# Exploring a nanobody's interface with an archaeal DUF91 protein

The target, an archaeal DUF91 domain-containing protein (possibly a single domain of it): MIKAKLIKHDRYVKELVSLIRPNYDSISTHIFLSNNKRVIGEIDIVAEKNGKIDVFEVKCSYRIYKARQQLRKIKKYLDKPINNFFFYCGSANLLHLINI

The starting binder, a nanobody: QVQLQESGGGLVQPGGSLRLSCAASGSDISSYIMGWYRQAPGKQRELVAAINSRGDTLYADSVKGRFTISRDNAKNTVYLQMNSLKPEDTAVYYCTAILLFDGEQYWGQGTQVTVSS

Predicted complex (target, then binder):
């Protein structure tokens, strides 16, 4: 159950990365978010263009409020210029621009 | 700005085929992610297929092996070949064009596909 959900999540991440890759100069996945002392979260996808980044949160199900909470944490702690925040729901194949 | 016009929808029997076209105007679509979404009555709009500028594709599980998205950048047009159609494929099909970093997304007006005996 839990292992199958993680495999499905990683599949959705790989599929989305393959689709969006040409829109960006570089893409990284599973990036740790940290303060000065410890890891406080993980970013599913960081996509860079023109010195700015777009951030993508991927969920298997449509849990937009939880995704929004995680994106706010990323905004607070990531020390890089962020352009857009996105939420992708893999089971519904829905990509949302999130205003934070 | 990009304007999108779908065509090719209609009534077809189960097991039949249709080819949808999406003609773009206003801008060259070669750098856009192009896609087809569908919405059946009372249901959420769902992605059917998408294709990026390199030709990489993504398909909904429900259409894999039956539908094929393609693009012809010289004609500024995207296609959806739909084979082995089922009643559950009945929906309005929308073309979309997306530049993610720029935050641009455009939609067509939609074309009706009805699969019925």
């Amino acid at each position: 159950m839990i292992k199958a959900k993680l495999i499905k999540h990683d599949r959705y991440v790989k599929e989305l990365v393959s689709l969006i890759r040409p829109n960006y100069d570089s893409i990284s996945t599973h990036i740790f978010l940290s303060n000065n002392k410890r890891v406080i979260g993980e970013i599913d996808i960081v996509a860079e263009k023109n010195g700015k980044i777009d951030v993508f949160e991927v969920k298997c199900s449509y849990r937009i409020y939880k995704a929004r909470q995680q994106l706010r944490k990323i905004k607070k702690y990531l020390d890089k210029p962020i352009n857009n925040f996105f939420f992708y729901c893999g089971s519904a194949n829905l990509l949302h621009l999130i205003n934070i | 700005q990009v304007q999108l016009q779908e065509s090719g929808g209609g009534l077809v029997q189960p097991g039949g085929s249709l080819r949808l076209s999406c003609a773009a105007s206003g801008s060259d679509i070669s750098s856009y992610i192009m896609g087809w979404y569908r919405q059946a009555p009372g249901k959420q709009r769902e992605l059917v297929a998408a294709i990026n500028s390199r030709g990489d594709t993504l398909y909904a599980d429900s259409v894999k092996g039956r539908f094929t998205i393609s693009r012809d950048n010289a004609k500024n047009t995207v296609y959806l070949q739909m084979n082995s159609l089922k009643p559950e494929d009945t929906a309005v099909y929308y073309c979309t064009a997306i530049l993610l970093f720029d935050g641009e997304q455009y939609w067509g007006q939609g074309t009706q596909v009805t699969v019925s005996s």

The site spans a target helix carrying E15, L19, I20, P22 and N23, along with nearby loops and strands. The binder's CDR1 and CDR2 meet the helix, while CDR3 reaches toward target Y24, K49 and F86. Numbering runs sequentially along each chain, without an antibody scheme.

All structures and binding effects here come from computation, not measurement. Each trial is compared with the baseline, the best design up to that point.

## F101L

Binder F101, in CDR3, rests against target Y24, K49, K52 and N83, and its backbone hydrogen-bonds to N83 and N84. How would binding shift with F101L?

Prediction: It would likely weaken sharply. No reliable binding arrangement emerges, suggesting that leucine cannot replace the broad, flat ring.

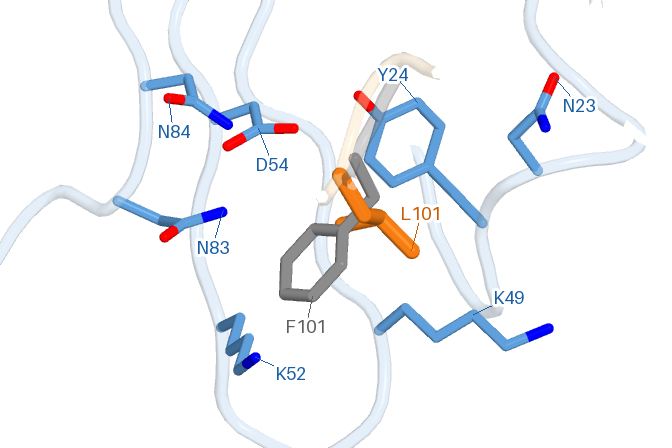
F101L beside target Y24, K49, K52 and N83, with the old side chain gray, the new one orange and target residues blue. The close-ups each come from a single predicted structure, whose polar contacts are dashed; the discussion ignores those that don't recur across predictions.

## D56Q

Binder D56, in CDR2, only grazes target S18 and L19. Does the D56Q variant bind more tightly than the baseline?

Prediction: No, binding is much weaker, and the binder finds no convincing placement. The sparse original contacts do not explain this.

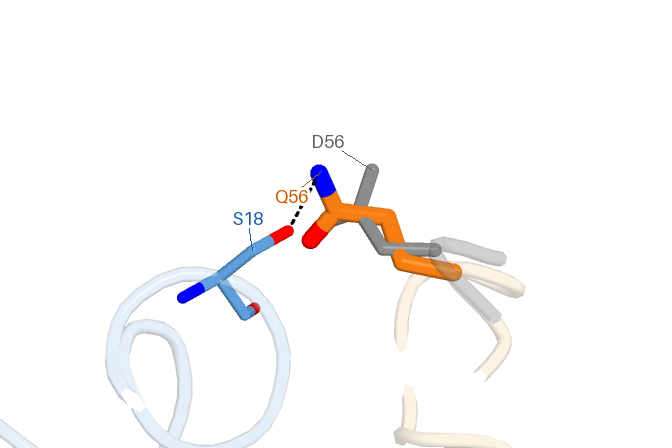
D56Q near target S18.

## R54E

Binder R54, in CDR2, lies against target P22. Can I order R54E without worrying about losing binding?

Prediction: Yes, binding should improve. Glutamate keeps the P22 contact, while binder A60 picks up target N93 and binder L100 picks up target F56. A negative charge may suit the neighborhood of target R21 better, although no salt bridge appears. R54E joins the baseline.

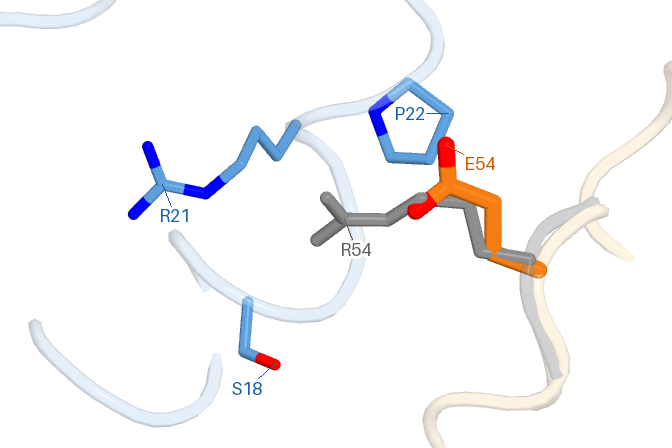
R54E with target S18, R21 and P22.

## L100W

Binder L100, in CDR3, nestles among target I20, Y24, F56 and F86, with a backbone hydrogen bond to N84. What would L100W do to binding?

Prediction: It would likely weaken. Tryptophan keeps most of these contacts but trades F56 for L95, and binder Q44 reaches target L94. The larger ring may fit this hydrophobic patch less well. The baseline keeps leucine.

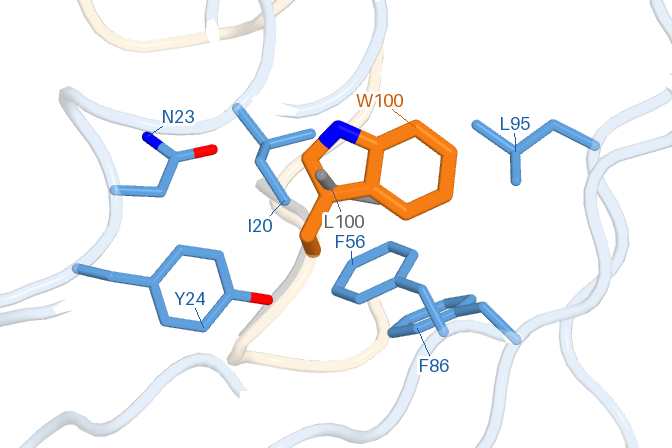
L100W among target I20, Y24, F56, F86 and L95.

## G103F

Binder G103, in CDR3, brushes target N84. Does G103F give tighter binding than the baseline?

Prediction: Yes, it binds more tightly. The ring settles on target F86 and L97, and covering this hydrophobic surface probably explains the gain. Elsewhere, binder L100 gains target N23, and the F101 backbone bonds to target D54. Binder L58 moves from target L19 to N93, which loses its contact with binder A60 and its backbone bond to binder L47. The baseline becomes R54E+G103F.

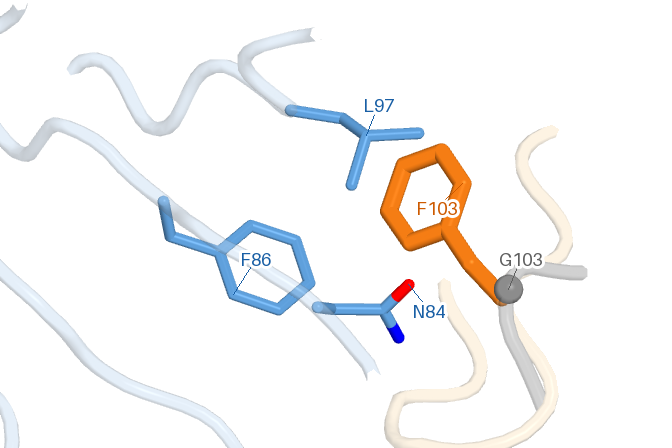
G103F with target N84, F86 and L97.

## D56G

Binder D56 sits at the fringe of target S18 and L19. Can I order D56G without risking binding?

Prediction: Yes, binding should hold steady. Glycine just skims L19. The aspartate side chain seems dispensable, which leaves the earlier glutamine result unexplained. With no gain, the baseline keeps D56.

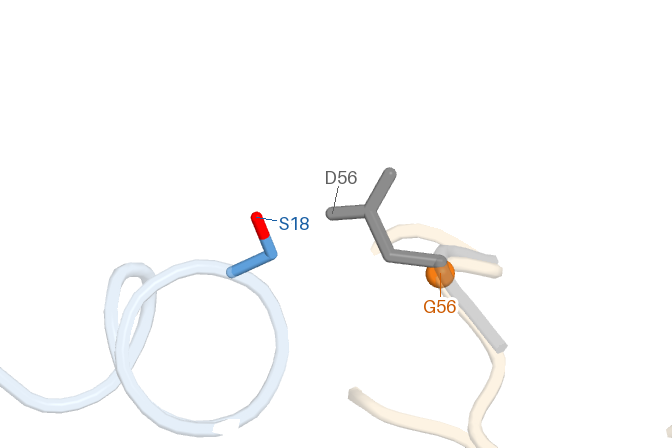
D56G near target S18.

## L100D

Binder L100 now contacts target I20, N23, Y24 and F86. How would binding respond to L100D?

Prediction: It would likely fall steeply. The binder docks differently, leaving the aspartate near the like charges of target E42 and D44. Burying a charge in the original hydrophobic patch is probably too costly.

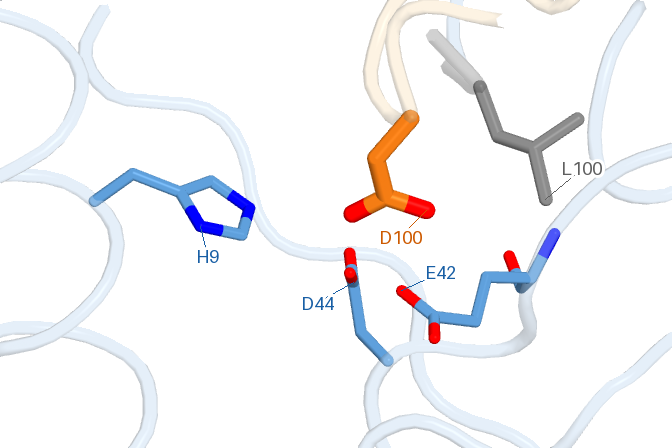
L100D with target H9, E42 and D44, the two binders superimposed.

## F101Y

Binder F101 contacts target Y24, K49, K52 and N83, and its backbone bonds to D54, N83 and N84. Does F101Y bind more tightly than the baseline?

Prediction: No, binding is far weaker. The binder shifts, and tyrosine keeps Y24 and K49 but loses the packing on K52 and N83 and the bond to D54. There may be no comfortable place for the added hydroxyl.

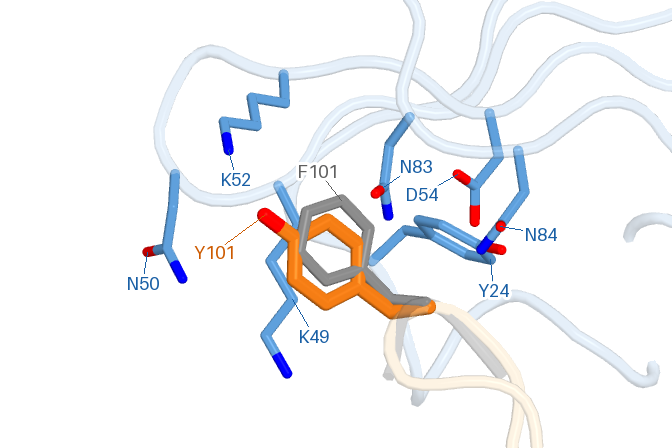
F101Y with target Y24, K49, K52, D54 and N83.

## L58K

Binder L58, in CDR2, leans on target E15 and N93. Is L58K safe to order as far as binding goes?

Prediction: No, binding likely drops. Lysine might seem a natural partner for E15, but the binder docks another way, placing it against target F32 and S34. Leucine's nonpolar packing may help hold the original orientation.

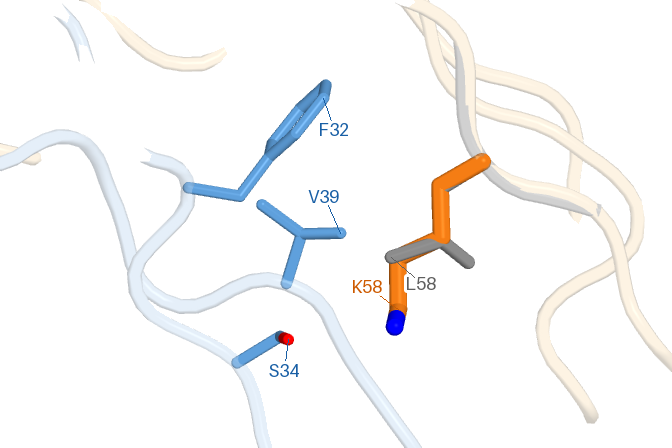
L58K with target F32, S34 and V39, the two binders superimposed.

## F101M

The ring of binder F101 sits among target Y24, K49, K52 and N83. How would binding shift with F101M?

Prediction: It would likely weaken. Methionine keeps all four contacts and touches target D54, but loses the backbone bond to that residue. Its flexible, nonpolar chain probably follows the ring's outline better than leucine does, without filling the space as firmly.

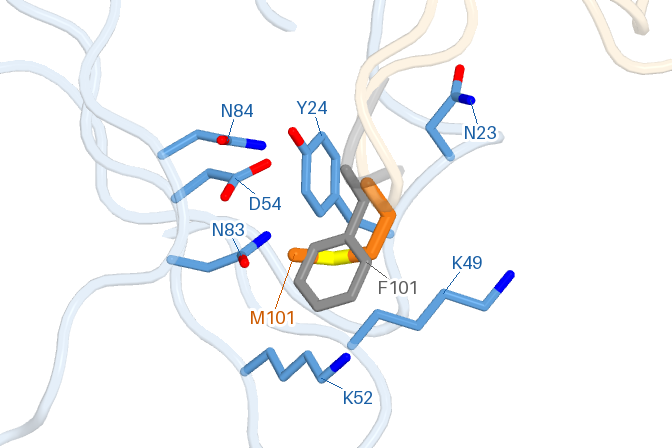
F101M with target Y24, K49, K52, D54 and N83.

## F101Q

Binder F101 meets target Y24 and N83 as well as lysines K49 and K52. Does F101Q bind more tightly than the baseline?

Prediction: No, binding is much weaker. Glutamine packs only against K49, keeping the backbone bonds to N83 and N84 but not D54. Binder L100 regains its backbone bond to target N84, and binder L58 leaves target N93. Despite its polar neighbors, this position appears to need a nonpolar side chain.

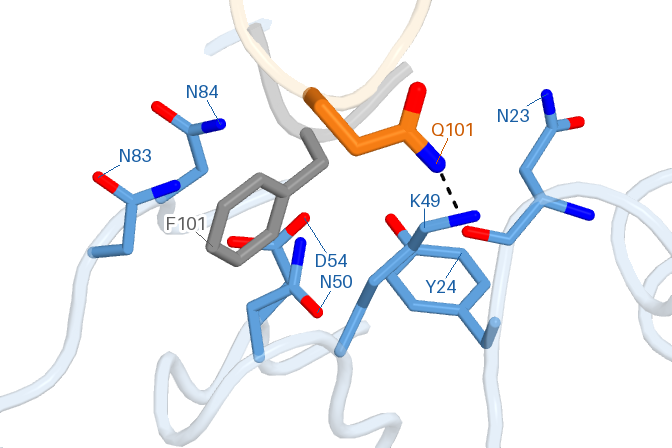
F101Q with target Y24, K49, D54, N83 and N84.

## F103E

Binder F103 covers target F86 and L97. Can I order F103E without worrying about binding?

Prediction: No, binding likely drops a long way. Glutamate lies against target N84 instead, and the backbone bond from binder F101 to target D54 disappears, among other small rearrangements. Losing both hydrophobic contacts supports the idea that they account for phenylalanine's benefit.

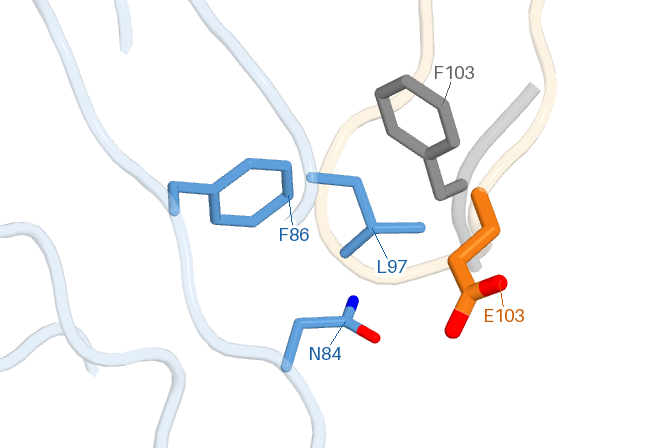
F103E with target N84, F86 and L97.

## L100G

Binder L100 fills the space by target I20, N23, Y24 and F86. What would happen to binding with L100G?

Prediction: It would likely weaken greatly, with no dependable docking arrangement. Glycine presumably leaves the hydrophobic patch unfilled and may also loosen CDR3.

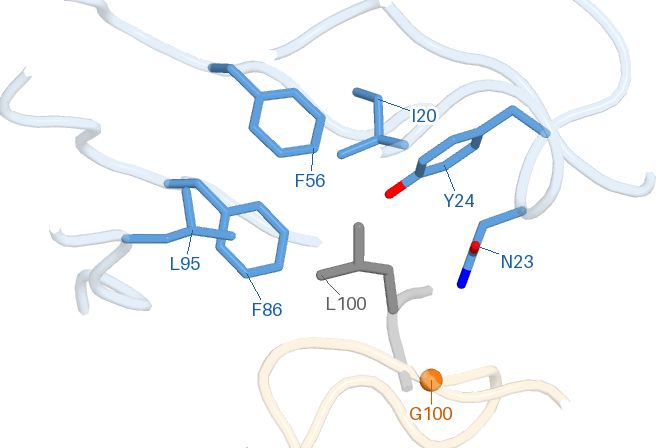
L100G among target I20, N23, Y24, F56 and F86.

## L99T

Binder L99, in CDR3, makes only glancing contact with target N23. Does L99T bind more tightly than the baseline?

Prediction: No, binding is far weaker. The binder sits differently, and threonine has no consistent target partner. Direct contacts do not explain the loss; leucine may support the loop that presents L100 and F101.

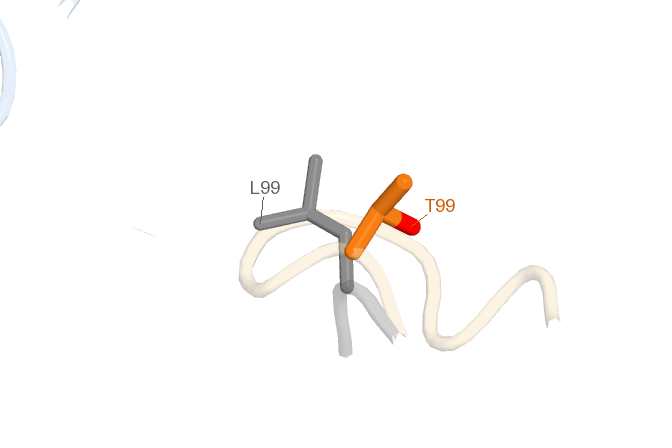
L99T with the two binders superimposed and no target residue near enough to draw.

## S53A

Binder S53, in CDR2, lightly touches target P22. Can I order S53A without giving up binding?

Prediction: Yes, binding should stay about the same. Alanine touches P22 just as lightly, though binder L58 loses target N93. The hydroxyl seems to contribute little. The baseline keeps S53.

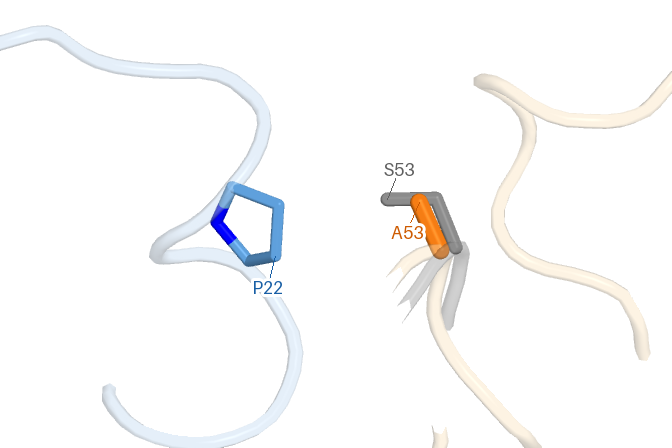
S53A near target P22.

## I33Y

Binder I33, in CDR1, presses on target L19 and I20. How would binding change with I33Y?

Prediction: It would likely weaken. Tyrosine keeps L19 but loses I20, and binder L58 moves from target N93 to L19. A compact, branched side chain probably fits this helix face better than a long ring.

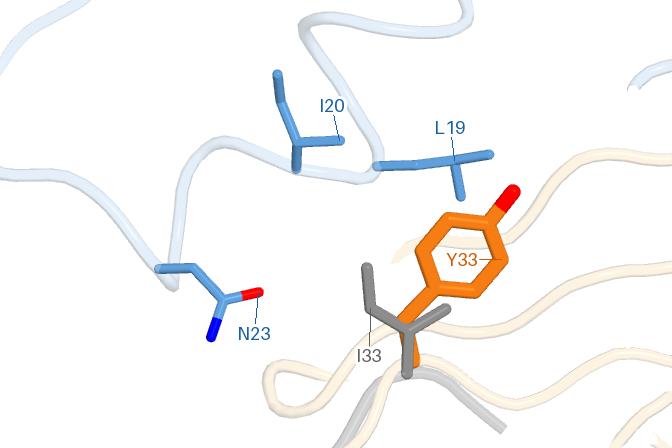
I33Y with target L19, I20 and N23.

## F101T

Binder F101 packs against target Y24, K49, K52 and N83 while its backbone bonds to D54, N83 and N84. Does F101T bind more tightly than the baseline?

Prediction: No, binding is much weaker. The binder adopts another position, where the threonine backbone bonds to target K59. This small, polar residue probably cannot anchor CDR3 in the original site.

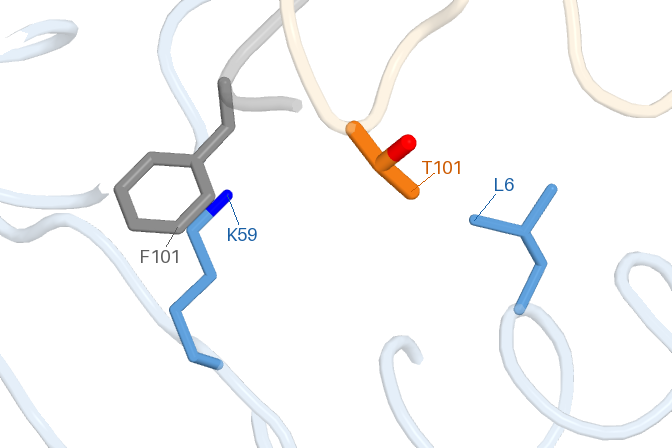
F101T with target L6 and K59, the two binders superimposed.

## What this target wants

The best design is R54E+G103F, predicted to bind much better than the start and modelled with a confident interface: QVQLQESGGGLVQPGGSLRLSCAASGSDISSYIMGWYRQAPGKQRELVAAINSEGDTLYADSVKGRFTISRDNAKNTVYLQMNSLKPEDTAVYYCTAILLFDFEQYWGQGTQVTVSS

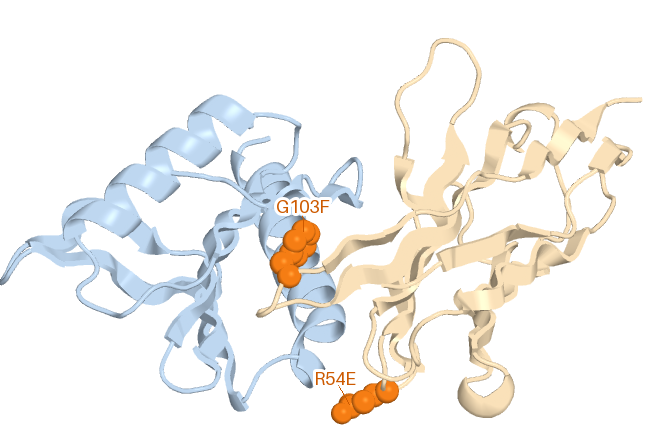
The whole final complex, with the target pale blue, the binder pale orange and the side chains of R54E+G103F as orange spheres.

The predictions favor a hydrophobic CDR3 with closely matched shapes. Binder position 100 prefers leucine against target I20, Y24 and F86, over tryptophan, aspartate or glycine. Position 101 prefers phenylalanine among target Y24, K49, K52 and N83, with backbone bonds to D54, N83 and N84. Every replacement tried there lowers predicted binding, methionine least. At position 103, phenylalanine adds coverage of target F86 and L97.

Along the target helix, the predictions favor compact nonpolar residues, with binder I33 on L19 and I20 and binder L58 on E15 and N93. They also favor glutamate over arginine at binder position 54, beside target P22. Other modelled contacts go untested: binder N52 hydrogen-bonds to the backbone of target S18 and L19, binder K64 forms a salt bridge with target E15, and binder A50, L47 and Y37 meet target L19, N93 and L94, respectively.

The predictions argue against putting charged or polar groups on the hydrophobic anchors, or adding bulk at binder positions 33 and 100. Light contact is no guarantee of tolerance either: S53A and D56G leave predicted binding unchanged, whereas D56Q and L99T reduce it sharply.